Fitting a nanobody to a bacterial phosphatase

How does a binder cover a greasy patch while satisfying the charged groups around it? That is the problem at this site on 2,3-diketo-5-methylthio-1-phosphopentane phosphatase from Eubacteriales, where a helix presents a tryptophan among polar neighbors. All contacts and outcomes here are calculated from predicted structures of the interface, not measured.

Target sequence: MGKTIFVSDFDATITQRDFFLLFIDRFLGEEGRRYLSDYRQMNNPSYQFLNDVFAMHRITVDEYRELVAAIRWDENFPEFLKLLAEKGIDHLILSAGTELYIKDAIALRGLPPQRIISNQGVLADGYIRLQHDKASPFFSEQYGIDKGKVIRWLRSEYDRIYFAGDSLPDVSAAEEADVVFAKAALRRYYQDDTSGRIRPFENYAEIMAVFDKKQKQ

Starting nanobody (VHH): QVQLQESGGGLVQAGGSLRLSCAASGSILSMNVNGWYRQAPGKQRELLASITLDGSTDYADSVKDRFTISRDNAKNTVYLQINSLKPEDTAVYYCNSLQKDPDFKLTSYWGQGTQVTVSS

Predicted complex (target, then binder):
């Protein structure tokens, strides 16, 4: 009877959209969307790309709070947390964004504090800045954090690891987890998978339904 | 608190080998990842190799074929075998233990370092 953990990406997995897209829409408009479109023709968004975007517009503390308040959550996520607690399953948020806005979003939503592993970040002189640590054993040059290294580290304590994600920073974690719920780009990355290990989803109600089936069996 | 003590450094000729040891003591948490790092004068500290409690390893590309990390959990000791040494490997070598509390707050503990000098 080993321990089990469910690991969730935050942006566009627990939430409806990436936080940096909310920043672009609110403060940068069409110019910011064009910058993203041009970048995506050549690259996937990276740690450096996120910092470049956030550096384009100085924001006040109130504007920051309003942006965090504009985060749209999967409405089933609070119920999912309750289900995990009932089953004795730990939860971890594992993100290539920053814990800065993730912690604030959780508090504003009225949820209890969550376990988070992500890039550090600050709001300093009106700029959001992700801080990476090249000395971290979890470091990724591209994303600041290598989610797969974190999953392998979790094996020291957990026998069963679930992962839910949506994008290419999640591929390394998906490779290391036992069961993966995948949407968007992550789902497409695994579109040819036949192992049964990768499961498409659109929302946390679908994930919960899988856990309910397990109970009936 | 965790205390780390490195040993096994010294002067070695190019092509030689050393085995570095990192002995840990104190309040060692059940879930940790240990690493070996080096820092040459005027350069940033770089991660060379890491090992989890259950034995999963990672290596920097620059040392992948020459360095081997291992651990003896009964002795709370982590080792770095460094082979085929080059003058470019001259640095202070540090061990690190990254510890997780139940809330997944991470804390790094560092040793004092051990000098490795590779002569040509």
């Amino acid at each position: 009877m080993g321990k089990t953990i469910f690991v969730s990406d935050f942006d566009a997995t627990i939430t409806q959209r990436d936080f940096f897209l909310l920043f672009i829409d609110r403060f940068l408009g069409e110019e910011g969307r064009r910058y993203l479109s041009d970048y995506r023709q050549m690259n996937n968004p990276s740690y450096q790309f996120l910092n470049d975007v956030f550096a384009m517009h100085r924001i006040t503390v109130d504007e920051y709070r309003e942006l965090v308040a504009a985060i749209r959550w999967d409405e089933n996520f609070p119920e999912f947390l309750k289900l995990l607690a009932e089953k004795g399953i730990d939860h971890l948020i594992l993100s290539a964004g920053t814990e800065l806005y993730i912690k604030d979003a959780i508090a504003l939503r009225g949820l209890p504090p969550q376990r988070i592993i992500s890039n550090q970040g600050v709001l300093a002189d009106g700029y959001i800045r992700l801080q990476h640590d090249k000395a971290s054993p979890f470091f990724s040059e591209q994303y600041g954090i290598d989610k797969g290294k974190v999953i392998r580290w979790l094996r020291s304590e957990y026998d069963r690891i679930y992962f839910a994600g949506d994008s290419l920073p999640d591929v390394s974690a998906a490779e290391e987890a036992d069961v993966v719920f995948a949407k968007a780009a992550l789902r497409r990355y695994y579109q040819d998978d036949t192992s049964g290990r990768i499961r498409p989803f659109e929302n946390y109600a679908e994930i919960m339904a899988v856990f309910d089936k397990k109970q009936k069996q | 608190q965790v205390q780390l003590q490195e040993s096994g450094g010294g002067l070695v000729q190019a092509g030689g080998s050393l085995r570095l040891s990192c002995a840990a003591s104190g309040s060692i948490l059940s879930m940790n990842v240990n690493g070996w790092y080096r820092q040459a004068p005027g350069k940033q500290r770089e991660l060379l190799a890491s090992i989890t409690l259950d034995g999963s390893t990672d290596y920097a590309d620059s040392v992948k074929d020459r360095f081997t990390i291992s651990r003896d959990n009964a002795k709370n000791t982590v080792y770095l075998q460094i082979n085929s040494l080059k003058p470019e490997d001259t640095a202070v070598y540090y061990c690190n233990s990254l510890q997780k509390d139940p809330d997944f707050k991470l804390t790094s503990y560092w040793g004092q370092g051990t000098q490795v000098t590779v002569s040509s």

Numbering runs sequentially along each chain, not by an antibody scheme. At the start, all three of the nanobody's binding loops (CDRs) touch the target's Trp153. Nearby on the target lie the charged Arg152 and Glu157, a loop bearing Pro137 and Phe138, and a nonpolar region around Leu92, Ile117 and Leu154.

1. What does mutating serine 56 to glutamine in CDR2 do? Result: It scores level with the starting design, which remains the current lead. Serine only grazes the target's Arg152, while glutamine rests against it and hydrogen bonds to its backbone. The added contact brings no clear benefit.

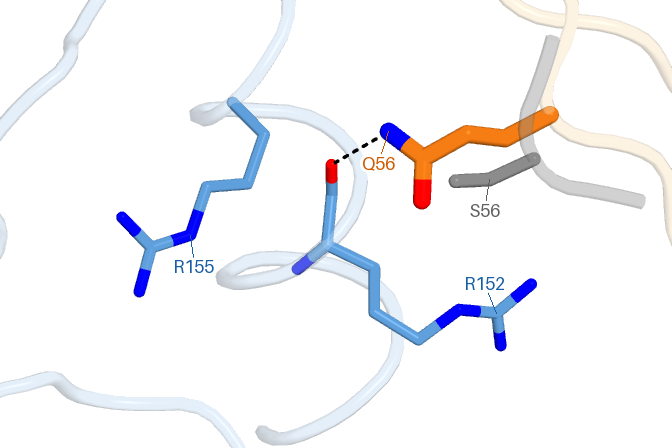
Serine 56 (gray) to glutamine (orange), with target Arg152 and Arg155 (blue). In every panel, a dashed line is a polar contact in that particular model; the description keeps to bonds found in a majority of the models.

2. How does leucine 106 to isoleucine in CDR3 fare? Result: The calculation strongly disfavors it. Both isomers touch target Trp153. Isoleucine also reaches target Ile117, but the binder's Phe104 loses its own contact there. Branching closer to the backbone may upset the fit of the loop.

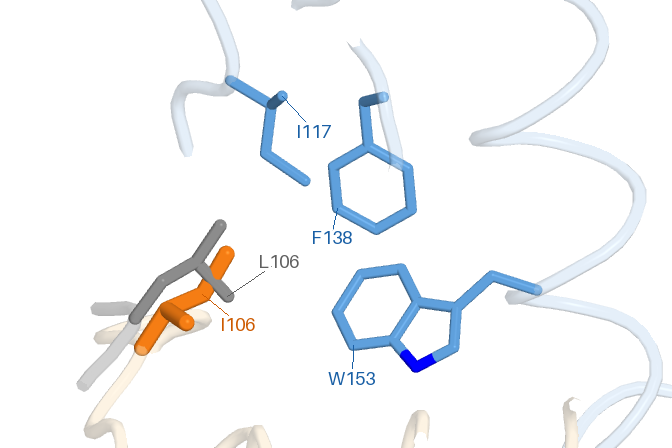
Leucine 106 to isoleucine, with target Ile117, Phe138 and Trp153.

3. What about methionine 31 to asparagine in CDR1? Result: The mutation is favored and gives a new current lead. Methionine lies against target Trp153, Leu154 and Glu157. Asparagine gives up Leu154 but hydrogen bonds to the other two, suggesting that a compact amide suits this partly polar edge.

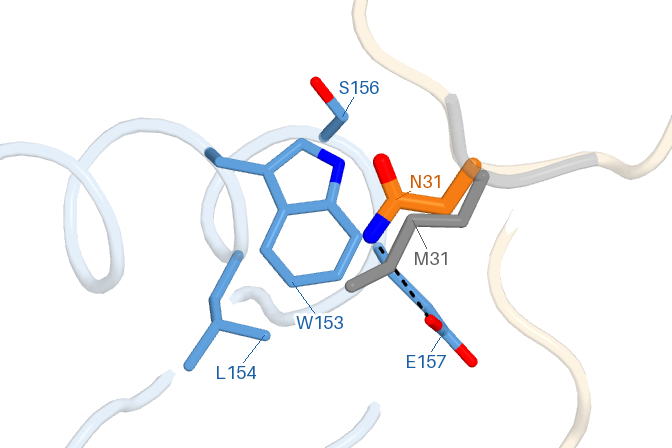
Methionine 31 to asparagine, with target Trp153, Leu154, Ser156 and Glu157.

4. Does aspartate 54 to glutamate in CDR2 make a difference? Result: It is computed to be about neutral and is not kept. Aspartate skims target Arg152, Arg155 and Ser156. The longer glutamate, carrying the same charge, settles against Ser156.

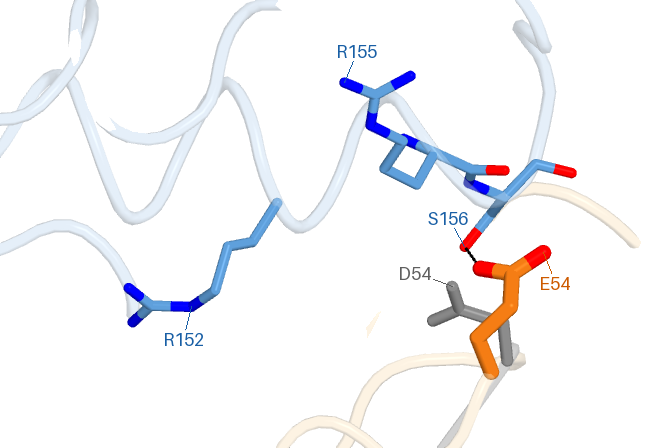
Aspartate 54 to glutamate, with target Arg152, Arg155 and Ser156.

5. What follows from leucine 106 to threonine? Result: It scores far below the current lead. Leucine leans on target Trp153, but the threonine variant cannot be placed reliably, so its contacts are unknown. Threonine and isoleucine both branch at the beta carbon, a shape this position may tolerate poorly.

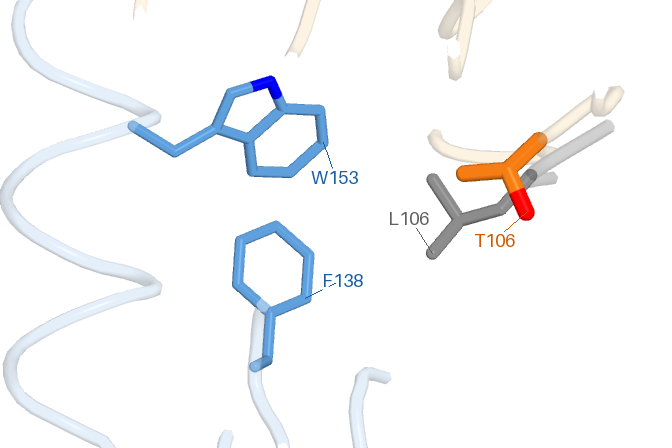
Leucine 106 to threonine, with target Phe138 and Trp153.

6. How does CDR3 take proline 102 to aspartate? Result: The calculation is indifferent, and proline stays. Either residue makes a backbone hydrogen bond to target Arg115, which may explain why the side chain matters little.

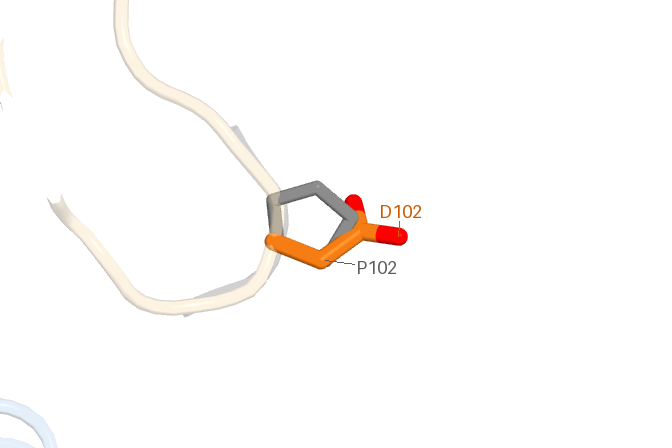
Proline 102 to aspartate, with no target residue near enough to draw.

7. What happens with lysine 100 to arginine in CDR3? Result: This is computed to be highly unfavorable. Both side chains lie against target Trp153 and form a salt bridge with Glu157, and the binder's Leu47 even gains contact with target Pro137. The contacts do not explain the loss.

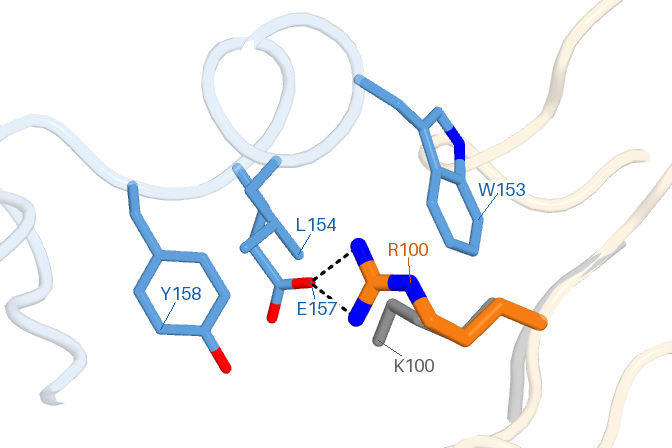
Lysine 100 to arginine, with target Trp153, Leu154, Glu157 and Tyr158.

8. And leucine 53 to isoleucine in CDR2? Result: The variant scores far below the current lead. Leucine rests on target Ser156, which isoleucine hardly reaches. That is a small change for so large a penalty, so beta branching may also strain the loop.

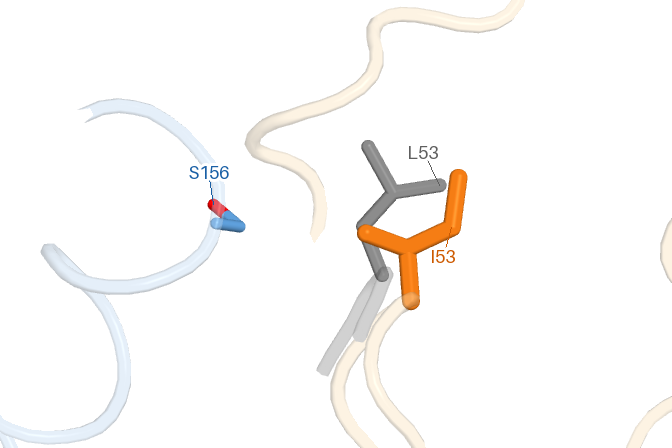
Leucine 53 to isoleucine, with target Ser156.

9. What is the effect of aspartate 58 to asparagine in CDR2? Result: The calculation disfavors it. The salt bridge to target Arg152 disappears, and the nanobody adopts a different pose, with Asn58 hydrogen bonding to target Tyr39. The charge pair probably helps set the original orientation.

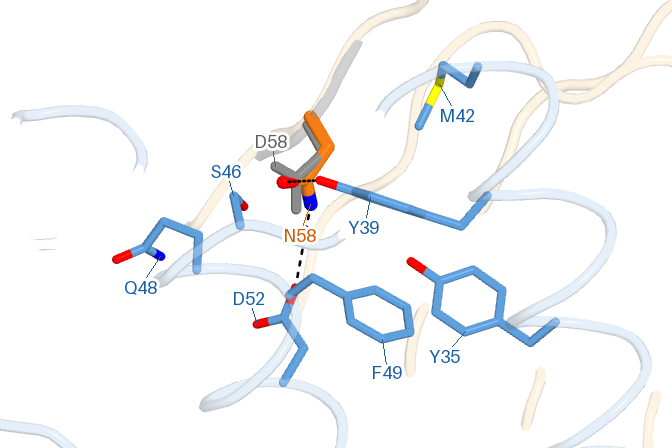
Aspartate 58 to asparagine, with the old binder overlaid on the new pose near target Tyr35, Tyr39 and Met42.

10. Where does asparagine 32 to arginine in CDR1 land? Result: It is strongly disfavored. Asparagine only brushes target Trp153, whereas arginine meets target Met56 in a different pose. A long, charged side chain may not fit the original arrangement.

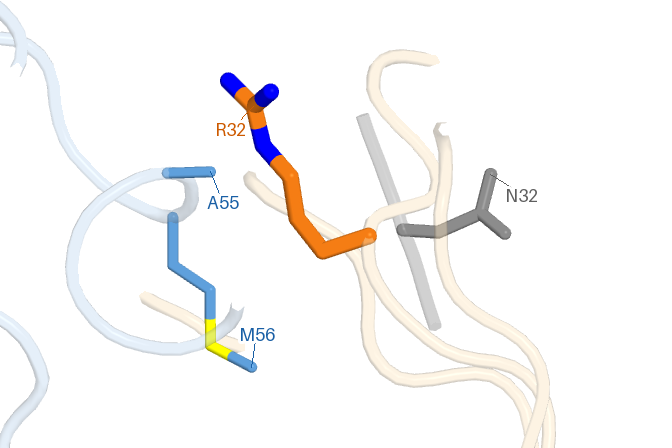
Asparagine 32 to arginine, with the old binder overlaid on the new pose near target Ala55 and Met56.

11. How does aspartate 58 to glutamate compare? Result: It scores far below the current lead. Glutamate keeps the salt bridge to target Arg152 and adds contact with Lys149. Since asparagine preserves size and glutamate preserves charge, the two losses suggest that this position needs both.

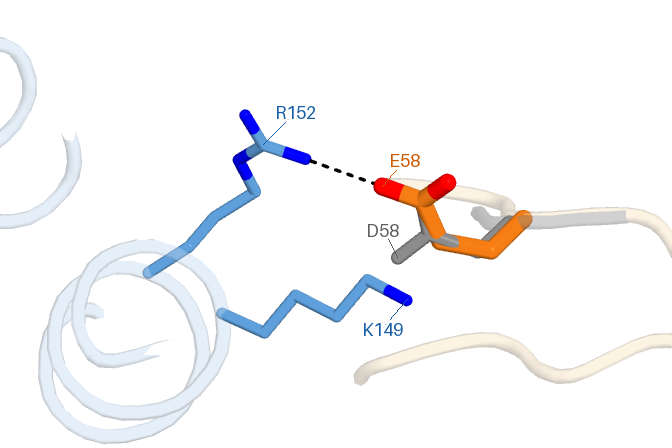
Aspartate 58 to glutamate, with target Lys149 and Arg152.

12. What does valine 33 to leucine do in CDR1? Result: It is computed to be favorable and joins Asn31 in the current lead. Leucine touches the same target residues as valine, Pro137, Phe138 and Trp153, while the binder's framework Leu47 gains contact with Pro137. The larger side chain probably fills the space between these rings more completely.

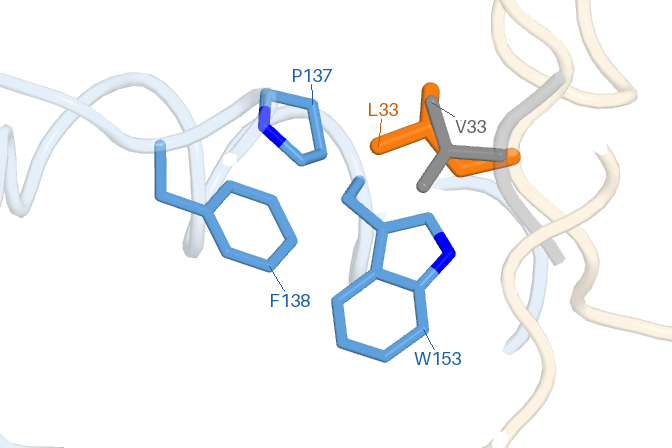
Valine 33 to leucine, with target Pro137, Phe138 and Trp153.

13. With Leu33 in place, how does proline 102 to aspartate fare? Result: It again scores about even and is not kept. The backbone hydrogen bond to target Arg115 persists. The binder's Leu53 loses its backbone hydrogen bond to target Ser156 at no evident cost.

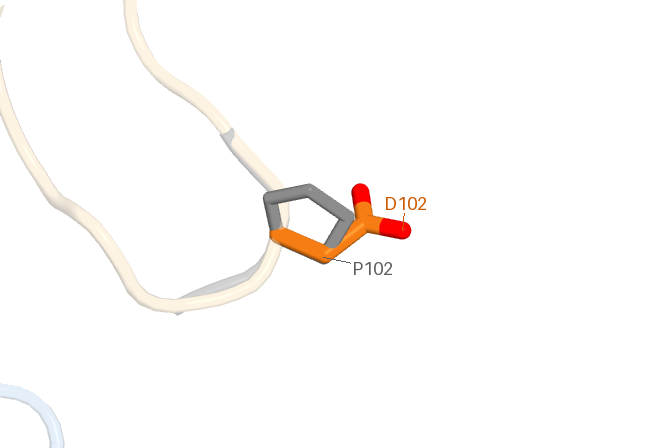
Proline 102 to aspartate, with no target residue within drawing range.

14. What about phenylalanine 104 to leucine in CDR3? Result: The calculation heavily disfavors it. The ring spans target Ile5, Leu92, Arg115, Ile117 and Leu154, while leucine retains only Arg115. The binder's Leu53 and Pro102 also lose their backbone hydrogen bonds to the target. Leucine appears too small to fill this largely hydrophobic region.

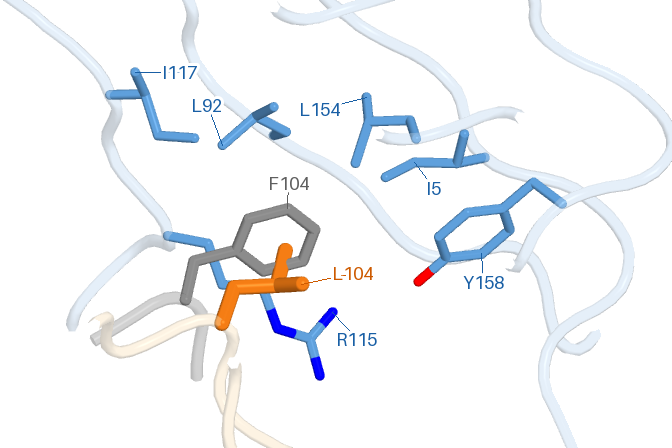
Phenylalanine 104 to leucine, with target Ile5, Leu92, Arg115, Ile117 and Leu154.

15. Does aspartate 103 to threonine in CDR3 matter? Result: It scores on a par with the current lead, so aspartate stays. Both residues make only glancing contact with target Arg115, so the negative charge seems to contribute little.

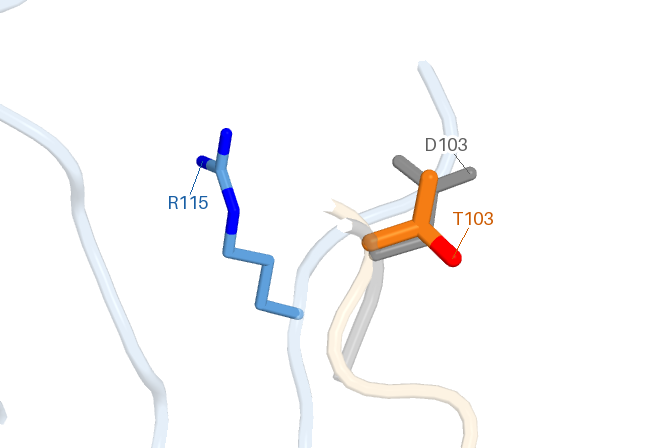
Aspartate 103 to threonine, with target Arg115.

16. What happens with asparagine 31 to lysine? Result: It scores below the current lead. Asparagine hydrogen bonds to target Trp153 and Glu157, while lysine scarcely meets Trp153 and forms no salt bridge with Glu157. The binder's Asp54 also loses its hold on target Ser156. Like methionine, lysine may be too long for this spot.

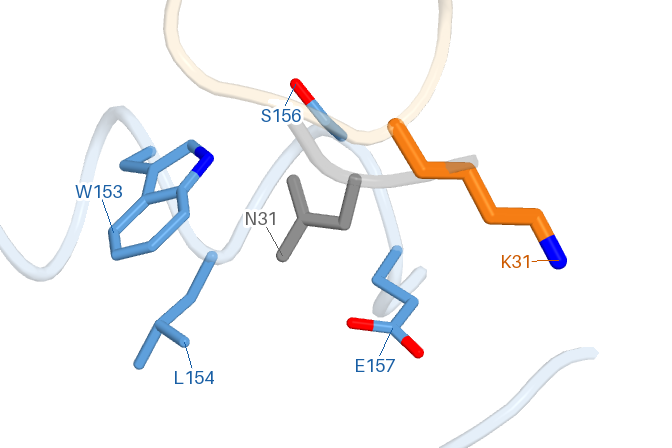
Asparagine 31 to lysine, with target Trp153, Leu154, Ser156 and Glu157.

The best design overall carries methionine 31 to asparagine and valine 33 to leucine. It scores far above the start, and its interface is predicted with confidence.

Final sequence: QVQLQESGGGLVQAGGSLRLSCAASGSILSNNLNGWYRQAPGKQRELLASITLDGSTDYADSVKDRFTISRDNAKNTVYLQINSLKPEDTAVYYCNSLQKDPDFKLTSYWGQGTQVTVSS

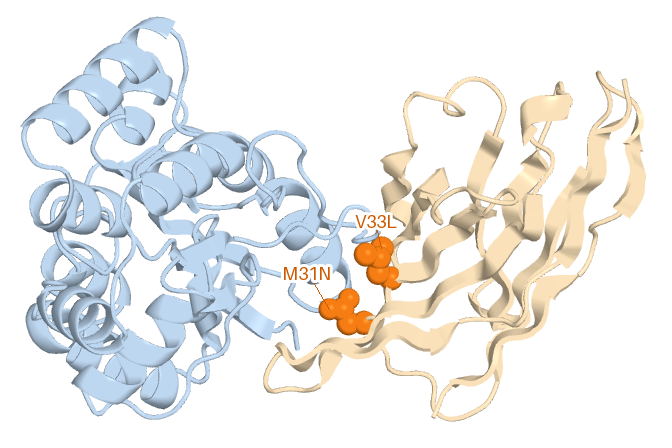
The final complex, with the target pale blue, the binder pale orange and the mutated Asn31 and Leu33 side chains as orange spheres.

The predictions favor a binder that surrounds the target's Trp153 with well-fitted hydrocarbon. The binder's Leu33 and Leu106 touch that ring, Leu33 and Leu98 cover target Pro137 and Phe138, and the large aromatic side chain at binder position 104 fills the neighboring nonpolar region. At the polar rim, they favor a short amide at 31 for hydrogen bonding, lysine at 100 paired with target Glu157, and aspartate at 58 paired with target Arg152.

Binder positions 54, 56, 102 and 103 tolerate the mutations tried without gaining from them. The calculations argue against beta branching at 53 or 106, long positive side chains at 31 or 32, arginine at 100, a smaller side chain at 104, and altered charge or length at 58. Here even a conservative mutation can be costly, and extra contacts alone do not ensure better predicted binding.